# Shaping a minibinder for a glutathione transferase

A phenylalanine on a target helix, paired with a second one right beside it, gives this site a distinctly aromatic face. The target is a glutathione transferase from Endopterygota, and the starting design is a 63-residue minibinder.

Target: MTEKITLYYNIVSPPACAVLLCGAELGIEFNLKEIDLFYREHKKPEFIKKNPQHTVPLIEDDGVFIADSHAICAYLVGKYGKSDSLYPKDLVKRALVDSRLHFDSGHMFCRLRMLFEPVFFNKEKNFPDDRINYIRSQYEILNRFLENSAYVCGDVLTIADFCLVATATSLTEIVPFDPVAHANVLQWIDRLAKLPYYEQANGTGARDLQAAVKGILAKNQSS

Starting binder: SEEARRRKFLRYVVIMLLEAIFGVSLDEDGDQEFPEPVYEMARAWLAARGLDFDELLEAYERR

Structure prediction before any mutation:
């Protein structure tokens, strides 16, 4: 009996949802461990030696520990993929996927954090226009990636789609896509939402995160 | 005080939750305070999972 891959995560985290989408596409059943007091392993000194970043999502597979959702997805495709289609070995194709992954972490998810973290950390009472506009400018770039393209890297699904859709759909209730200006993004989300595992892996978590953000914001406003 | 004990533990739960949501590492020994609704969210998060606050508090204090 092969031991399952352990995933340390939180269900509403966009990076964790990206790993769940990738795992589902690969047919992987994770041993799921939500972060709580019982999973303090990632904070122990011995664990930190192996994972100095000590962040989640984090997987353990046959004694190998990997942090960061992009690195995790790349690892899972390389080890468990029936083909390399989700993360091509071809240099040019891989460079494009890597470029989209860095767009996710450096431009999309970073701006999500700039918008949401002050609500949780600093009793923010509204979403500043400049941060909203930063996100809208990234939506325009994402929409252009999808011009004449079914997925963010072309006509083939890749791990970049999982990572970007998790981030993008965690923003939709707060910074909506324009049905005309961002039509390609909306079609792309609809396409990914038809995947049989999408709702369980990402749809619920993305909505729950946004509900928490809106709920905290509203309470900050009334206090 | 009992109120101070409970607040310290609940702050720890908030930190663990936010770390997991955003994929970051926070200083659990720091002085960062969070908005009261965030503490309420953390308590609700424990309750939704059937986790007993007092049992977890005692486990936290034994660490």
């Amino acid at each position: 009996m092969t031991e399952k891959i352990t995933l340390y995560y939180n269900i509403v985290s966009p990076p964790a949802c990206a790993v769940l989408l990738c795992g589902a596409e690969l047919g992987i059943e994770f041993n799921l461990k939500e972060i709580d007091l019982f999973y303090r392993e990632h904070k122990k000194p011995e664990f930190i030696k192996k994972n100095p970043q000590h962040t989640v999502p984090l997987i353990e597979d046959d004694g190998v520990f990997i942090a960061d959702s992009h690195a995790i997805c790349a690892y899972l495709v390389g080890k468990y993929g029936k083909s390399d289609s989700l993360y091509p070995k071809d240099l040019v194709k891989r460079a494009l996927v890597d470029s989209r992954l860095h767009f996710d972490s450096g431009h999309m998810f970073c701006r999500l954090r700039m918008l949401f973290e002050p609500v949780f950390f600093n009793k923010e009472k509204n979403f500043p226009d400049d941060r909203i506009n930063y996100i809208r400018s990234q939506y325009e770039i994402l929409n252009r990636f999808l011009e004449n393209s079914a997925y963010v890297c072309g006509d083939v699904l890749t791990i970049a789609d999982f990572c970007l859709v998790a981030t993008a759909t965690s923003l939709t209730e707060i910074v909506p896509f324009d049905p005309v200006a961002h039509a390609n993004v909306l079609q792309w989300i609809d396409r990914l939402a038809k995947l049989p595992y999408y709702e369980q892996a990402n749809g619920t978590g993305a909505r729950d995160l946004q509900a928490a953000v809106k709920g905290i914001l509203a309470k900050n406003q009334s206090s | 005080s009992e109120e101070a004990r409970r607040r310290k533990f609940l702050r720890y739960v908030v930190i663990m939750l936010l770390e997991a949501i955003f994929g970051v590492s926070l200083d659990e020994d720091g002085d960062q305070e969070f908005p009261e609704p965030v503490y309420e969210m953390a308590r609700a998060w424990l309750a939704a999972r059937g986790l007993d606050f007092d049992e977890l508090l005692e486990a936290y204090e034994r660490r």

However plausible they look, all structures and binding effects here are computed, not measured. Each variant makes one substitution in the incumbent, the best binder so far.

## Variant 1: M16V

Is M16V predicted to weaken the interaction with the target?

Result: No, it is essentially unaffected, and the substitution is set aside.

In binder helix 1, methionine only grazes target H42 and K43, whereas valine rests against target L37 and R40. Binder E19 gains a salt bridge to R40, but the new contacts bring no clear benefit.

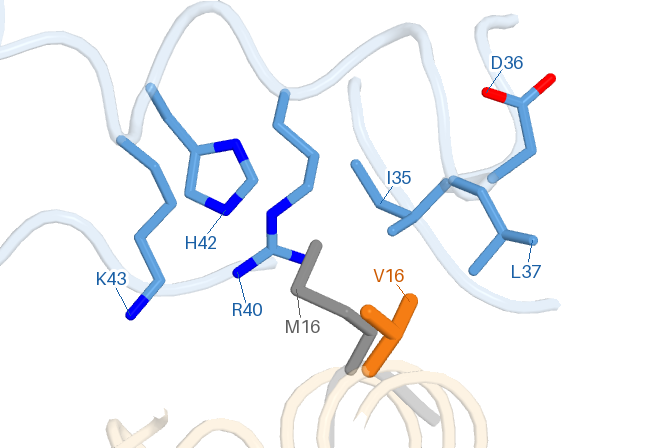
M16V with target L37, R40, H42 and K43, showing the old side chain in gray, the new in orange and target residues in blue. The close-ups each come from a single predicted structure, whose polar contacts are dashed; some don't hold up in repeat predictions, and the text doesn't count them.

## Variant 2: L18Y

Is L18Y a stronger predicted binder than the incumbent?

Result: No, weaker.

Binder L18, in helix 1, lies against the target's aromatic pair, F120 and F121. Tyrosine keeps both and hydrogen-bonds to target E117, but binder M41 loses F120 and binder Q32 loses its hydrogen bond to F121. The larger ring may disturb the surrounding fit.

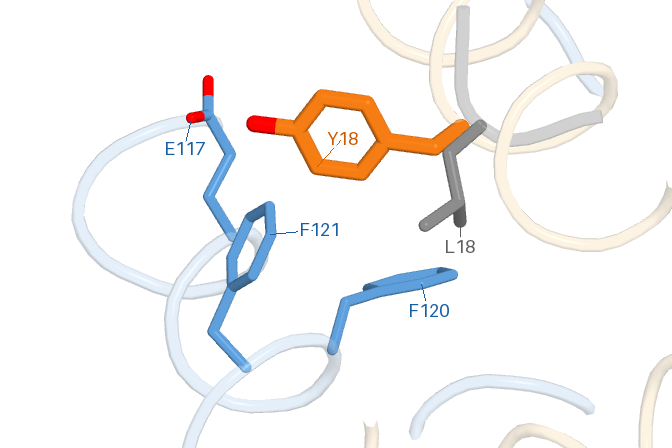
L18Y with target E117, F120 and F121.

## Variant 3: L18D

Assume L18D is introduced. Is binding predicted to drop?

Result: Yes, sharply.

With aspartate replacing leucine, the binder cannot be placed reliably on the target. Burying a negative charge against target F120 and F121 is probably costly.

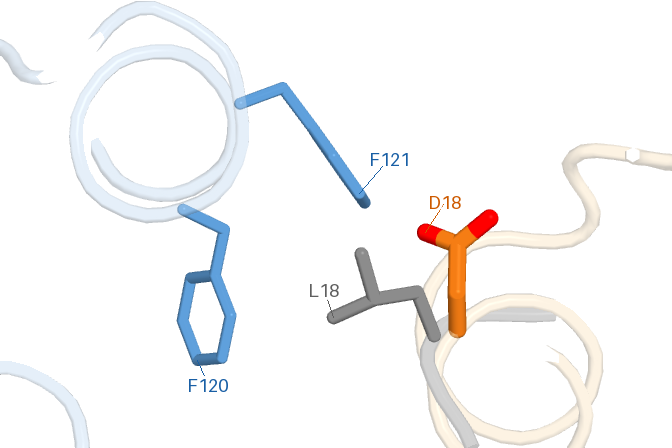
L18D with target F120 and F121.

## Variant 4: L18F

Does L18F weaken the modelled interaction?

Result: Yes, greatly.

No dependable binding arrangement emerges. Although hydrophobic, a rigid ring may fit poorly where leucine meets target F120 and F121. The contacts do not establish why phenylalanine fares worse than tyrosine.

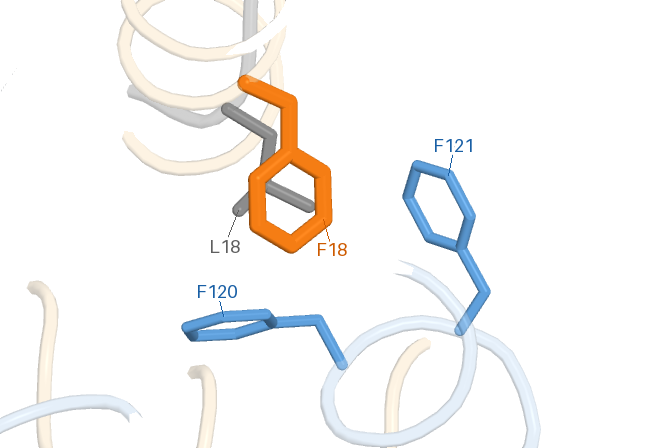
L18F with target F120 and F121.

## Variant 5: Q32E

Is Q32E expected to bind more strongly than the incumbent?

Result: No, more weakly.

Binder Q32, in a loop, hydrogen-bonds to the backbone of target F121, while glutamate finds no lasting contact. Its shape is similar, but it adds a charge and cannot donate a hydrogen bond, and either difference could matter.

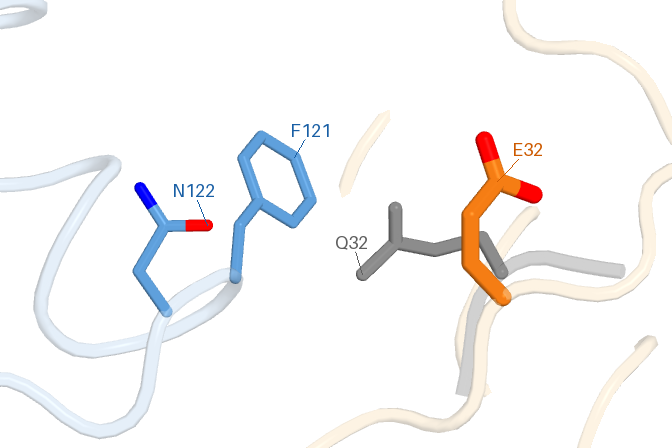
Q32E with target F121 and N122.

## Variant 6: L18S

Suppose the binder carries L18S. Is binding predicted to fall?

Result: Yes, steeply.

Serine still reaches target F121 but loses F120, and the hydrogen bond from binder Q32 disappears. A small polar side chain probably covers these rings poorly.

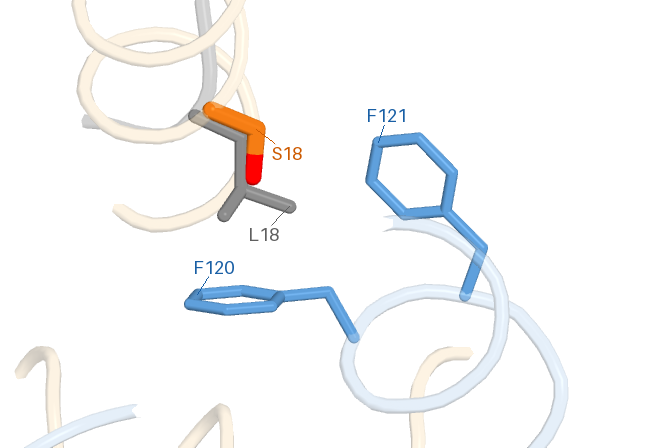
L18S with target F120 and F121.

## Variant 7: M41T

Does M41T weaken the predicted interaction?

Result: Yes, it does.

From binder helix 2, methionine spans target F120 and I216. Threonine touches only I216, suggesting that this position benefits from a long, flexible, nonpolar side chain.

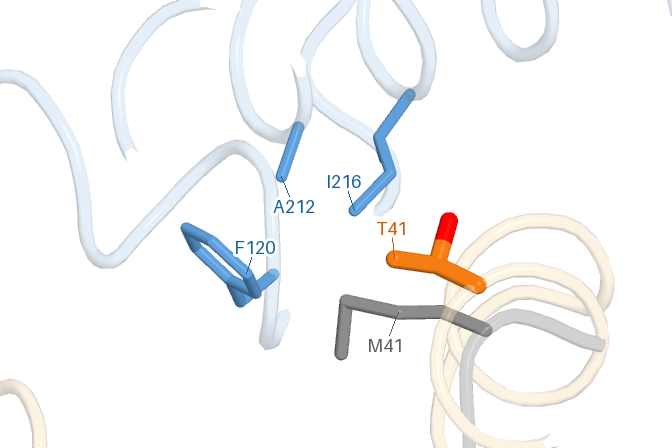
M41T with target F120, A212 and I216.

## Variant 8: F22E

Is F22E computed to be a stronger binder than the incumbent?

Result: No, far weaker.

Binder F22, in helix 1, nestles against target F116, E117 and F120. With glutamate, the binder's placement becomes uncertain. Losing aromatic packing and bringing a like charge toward E117 are plausible causes.

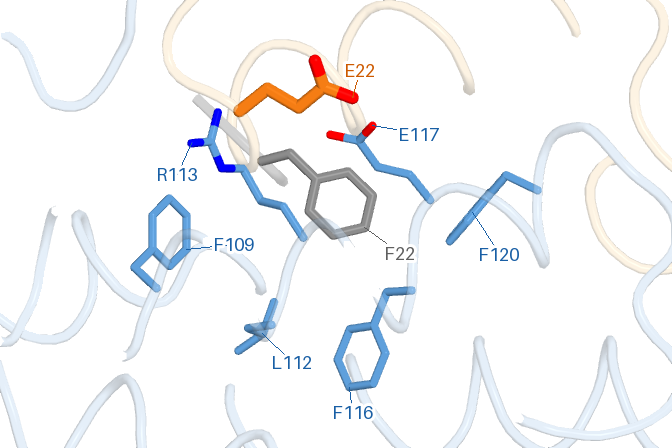
F22E with target F116, E117 and F120.

## Variant 9: V38F

Assume V38F is introduced. Is binding predicted to drop?

Result: Yes, by a wide margin.

Binder V38, in helix 2, fits against target F120 and I216. Phenylalanine yields no trustworthy model of the complex, perhaps because its ring overfills a space suited to valine.

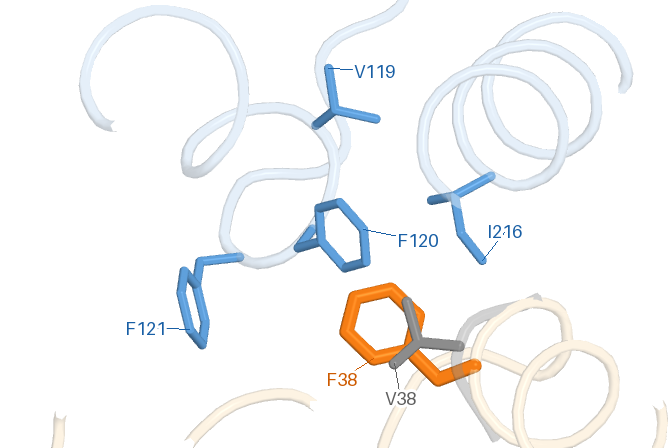
V38F with target F120 and I216.

## Variant 10: P37G

Is P37G expected to weaken the interaction?

Result: No, the modelled interaction tightens, and this variant becomes the incumbent.

Proline in binder helix 2 leans on target I216 and K219, which glycine only brushes. Elsewhere, binder V13 and M16 gain target L37, and binder I21 gains target L209, although hydrogen bonds to target S13 and F121 are lost. Removing the rigid proline may let the binder settle into better hydrophobic packing.

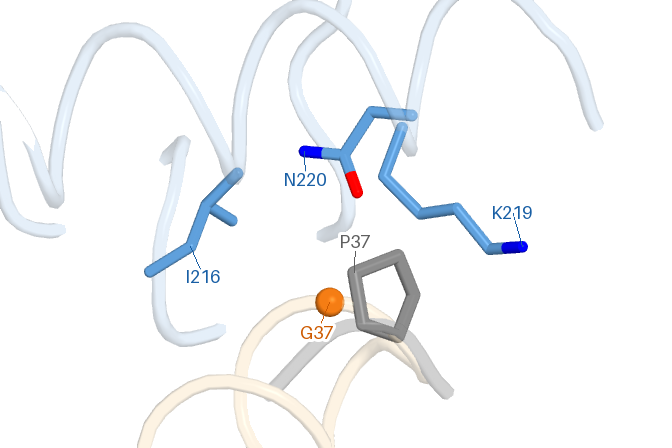
P37G with target I216, K219 and N220.

## Variant 11: F34T

Is F34T a stronger predicted binder than the incumbent, which now carries P37G?

Result: No, much weaker.

Binder F34 reaches from the loop to target F121, whereas threonine makes no persistent contact. It is probably too short to replace the ring.

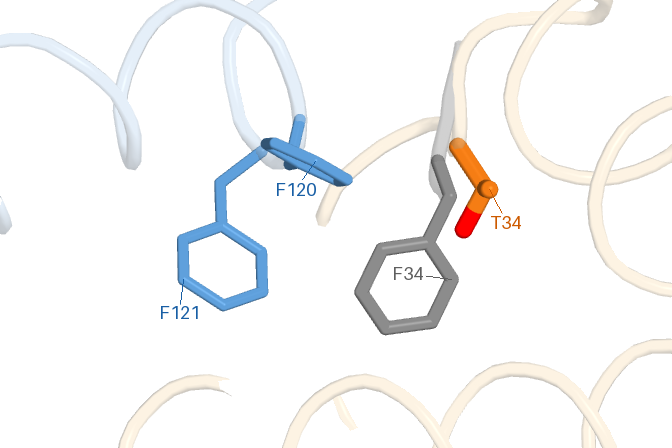
F34T with target F120 and F121.

## Variant 12: L18V

Suppose L18V is added. Is binding predicted to drop?

Result: No, it stays about level, so the incumbent keeps leucine.

Valine holds target F121 and releases F120, which binder I21 now touches. Serine also loses F120 yet fares far worse, suggesting that aliphatic character matters more here than leucine's exact reach.

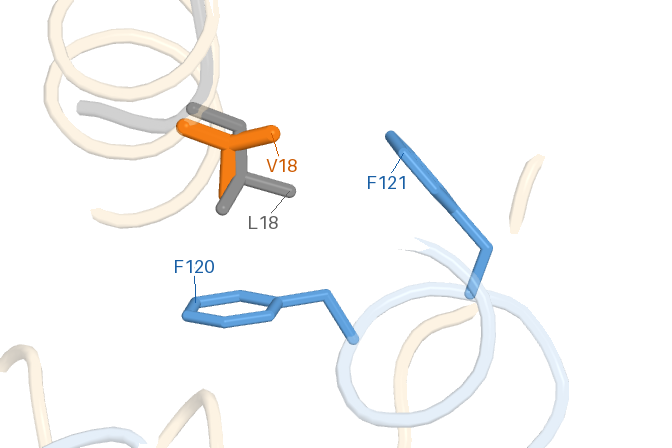
L18V with target F120 and F121.

## Variant 13: P35L

Does P35L weaken the computed interaction?

Result: Yes, severely.

Binder P35 sits against target F120, F121 and K123. Leucine leaves the binding geometry unresolved. Proline's constrained backbone may shape this loop in a way that hydrophobicity alone cannot.

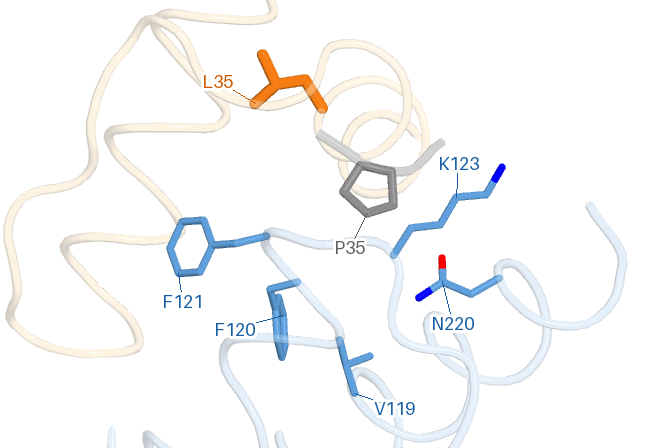
P35L, laid onto the earlier design's pose, with target F120, F121 and K123.

## Variant 14: Q32R

Is Q32R predicted to bind more strongly than the incumbent?

Result: No, more weakly.

In this incumbent, Q32 only skims target F121. Arginine makes fuller contact, but binder F9 and V13 lose target L37, and binder L56 loses target F38. The local gain may come at the expense of the wider fit.

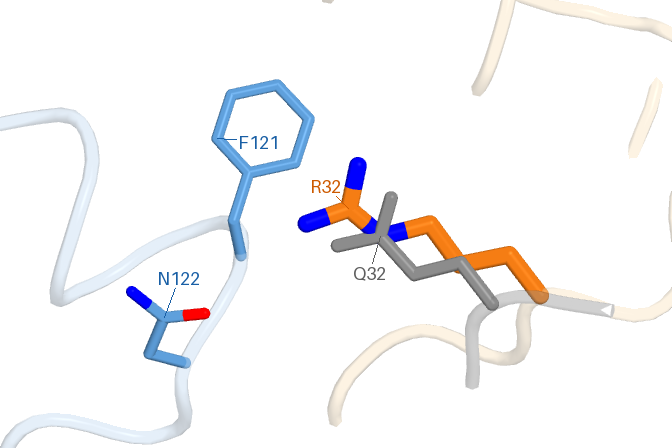
Q32R with target F121 and N122.

## Variant 15: E19W

Assume E19W is introduced. Is binding predicted to decline?

Result: Yes, it declines.

Binder E19, in helix 1, forms a salt bridge with target R40. Tryptophan instead contacts target I35, F38, H42, H54, T55 and V56, and hydrogen-bonds to the H54 backbone. This apparently fails to offset losing the salt bridge and the packing of binder F9, V13 and M16 against target L37.

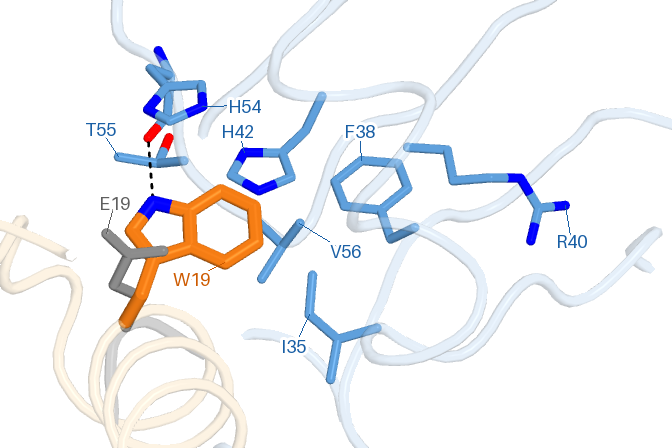
E19W with target I35, F38, R40, H42 and H54.

## Variant 16: M16V

Does M16V weaken the current incumbent's predicted interaction?

Result: No, the interaction tightens, and P37G+M16V becomes the incumbent.

Both methionine and valine contact target I35 and L37 here. Binder Q32 regains its hydrogen bond to target F121 and binder Y60 meets target F38, while contacts with target L209 and A212 lapse. The same substitution is neutral in the starting design, so its benefit appears to depend on P37G, perhaps through how helix 1 sits.

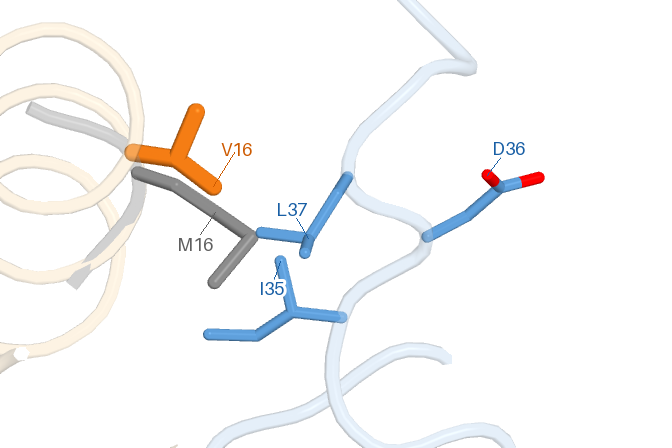
M16V with target I35, D36 and L37.

## Variant 17: E19K

Is E19K a stronger modelled binder than the incumbent?

Result: No, weaker.

Lysine gives up the salt bridge with target R40 and scarcely reaches target H54. Together with E19W, this suggests that a negative charge suits the position.

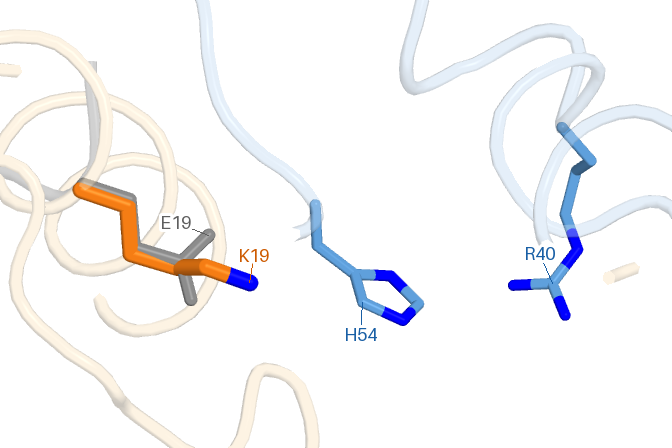
E19K with target R40 and H54.

## Variant 18: A20I

Suppose A20I is added. Is binding predicted to drop?

Result: Yes, it drops.

Binder A20, in helix 1, touches target N10 and I35, and its backbone hydrogen-bonds to target S13. Isoleucine keeps these and adds target V56, but binder V16 loses I35 and binder W45 loses its packing against target E34. The extra bulk may push neighbors away.

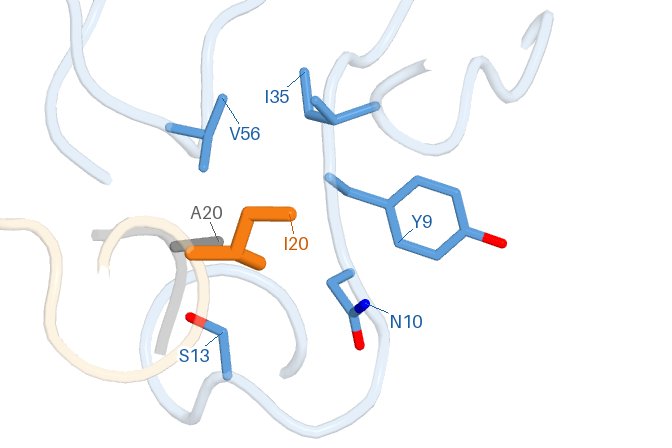
A20I with target N10, S13, I35 and V56.

## The final design: P37G+M16V

The best design overall is P37G+M16V. It is predicted to bind far better than the start, with a confidently modelled interface.

Final binder: SEEARRRKFLRYVVIVLLEAIFGVSLDEDGDQEFPEGVYEMARAWLAARGLDFDELLEAYERR

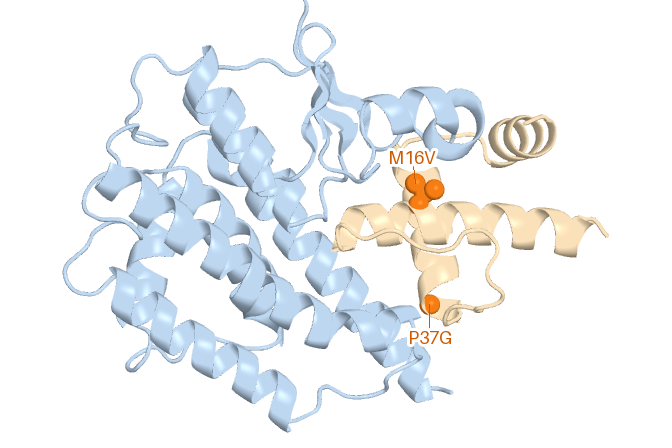
The final complex, with the target pale blue, the binder pale orange and the P37G+M16V substitutions as orange spheres.

## What this target wants from a binder

The predictions favor a closely fitted nonpolar surface around target F120 and F121. On the binder, that means leucine or valine at 18, phenylalanine at 22 and 34, proline at 35, compact valine at 38 and long methionine at 41.

Around this core, they favor glutamate at binder position 19 to pair with target R40, small alanine at 20 and neutral glutamine at 32. Glycine at 37 is preferred and, with it in place, so is valine at 16 against target I35 and L37.

They disfavor polar or charged replacements in the core, aromatic rings at 18 or 38, extra bulk at 20 and either charge at 32. They also warn against chasing new local contacts at the cost of the fit elsewhere.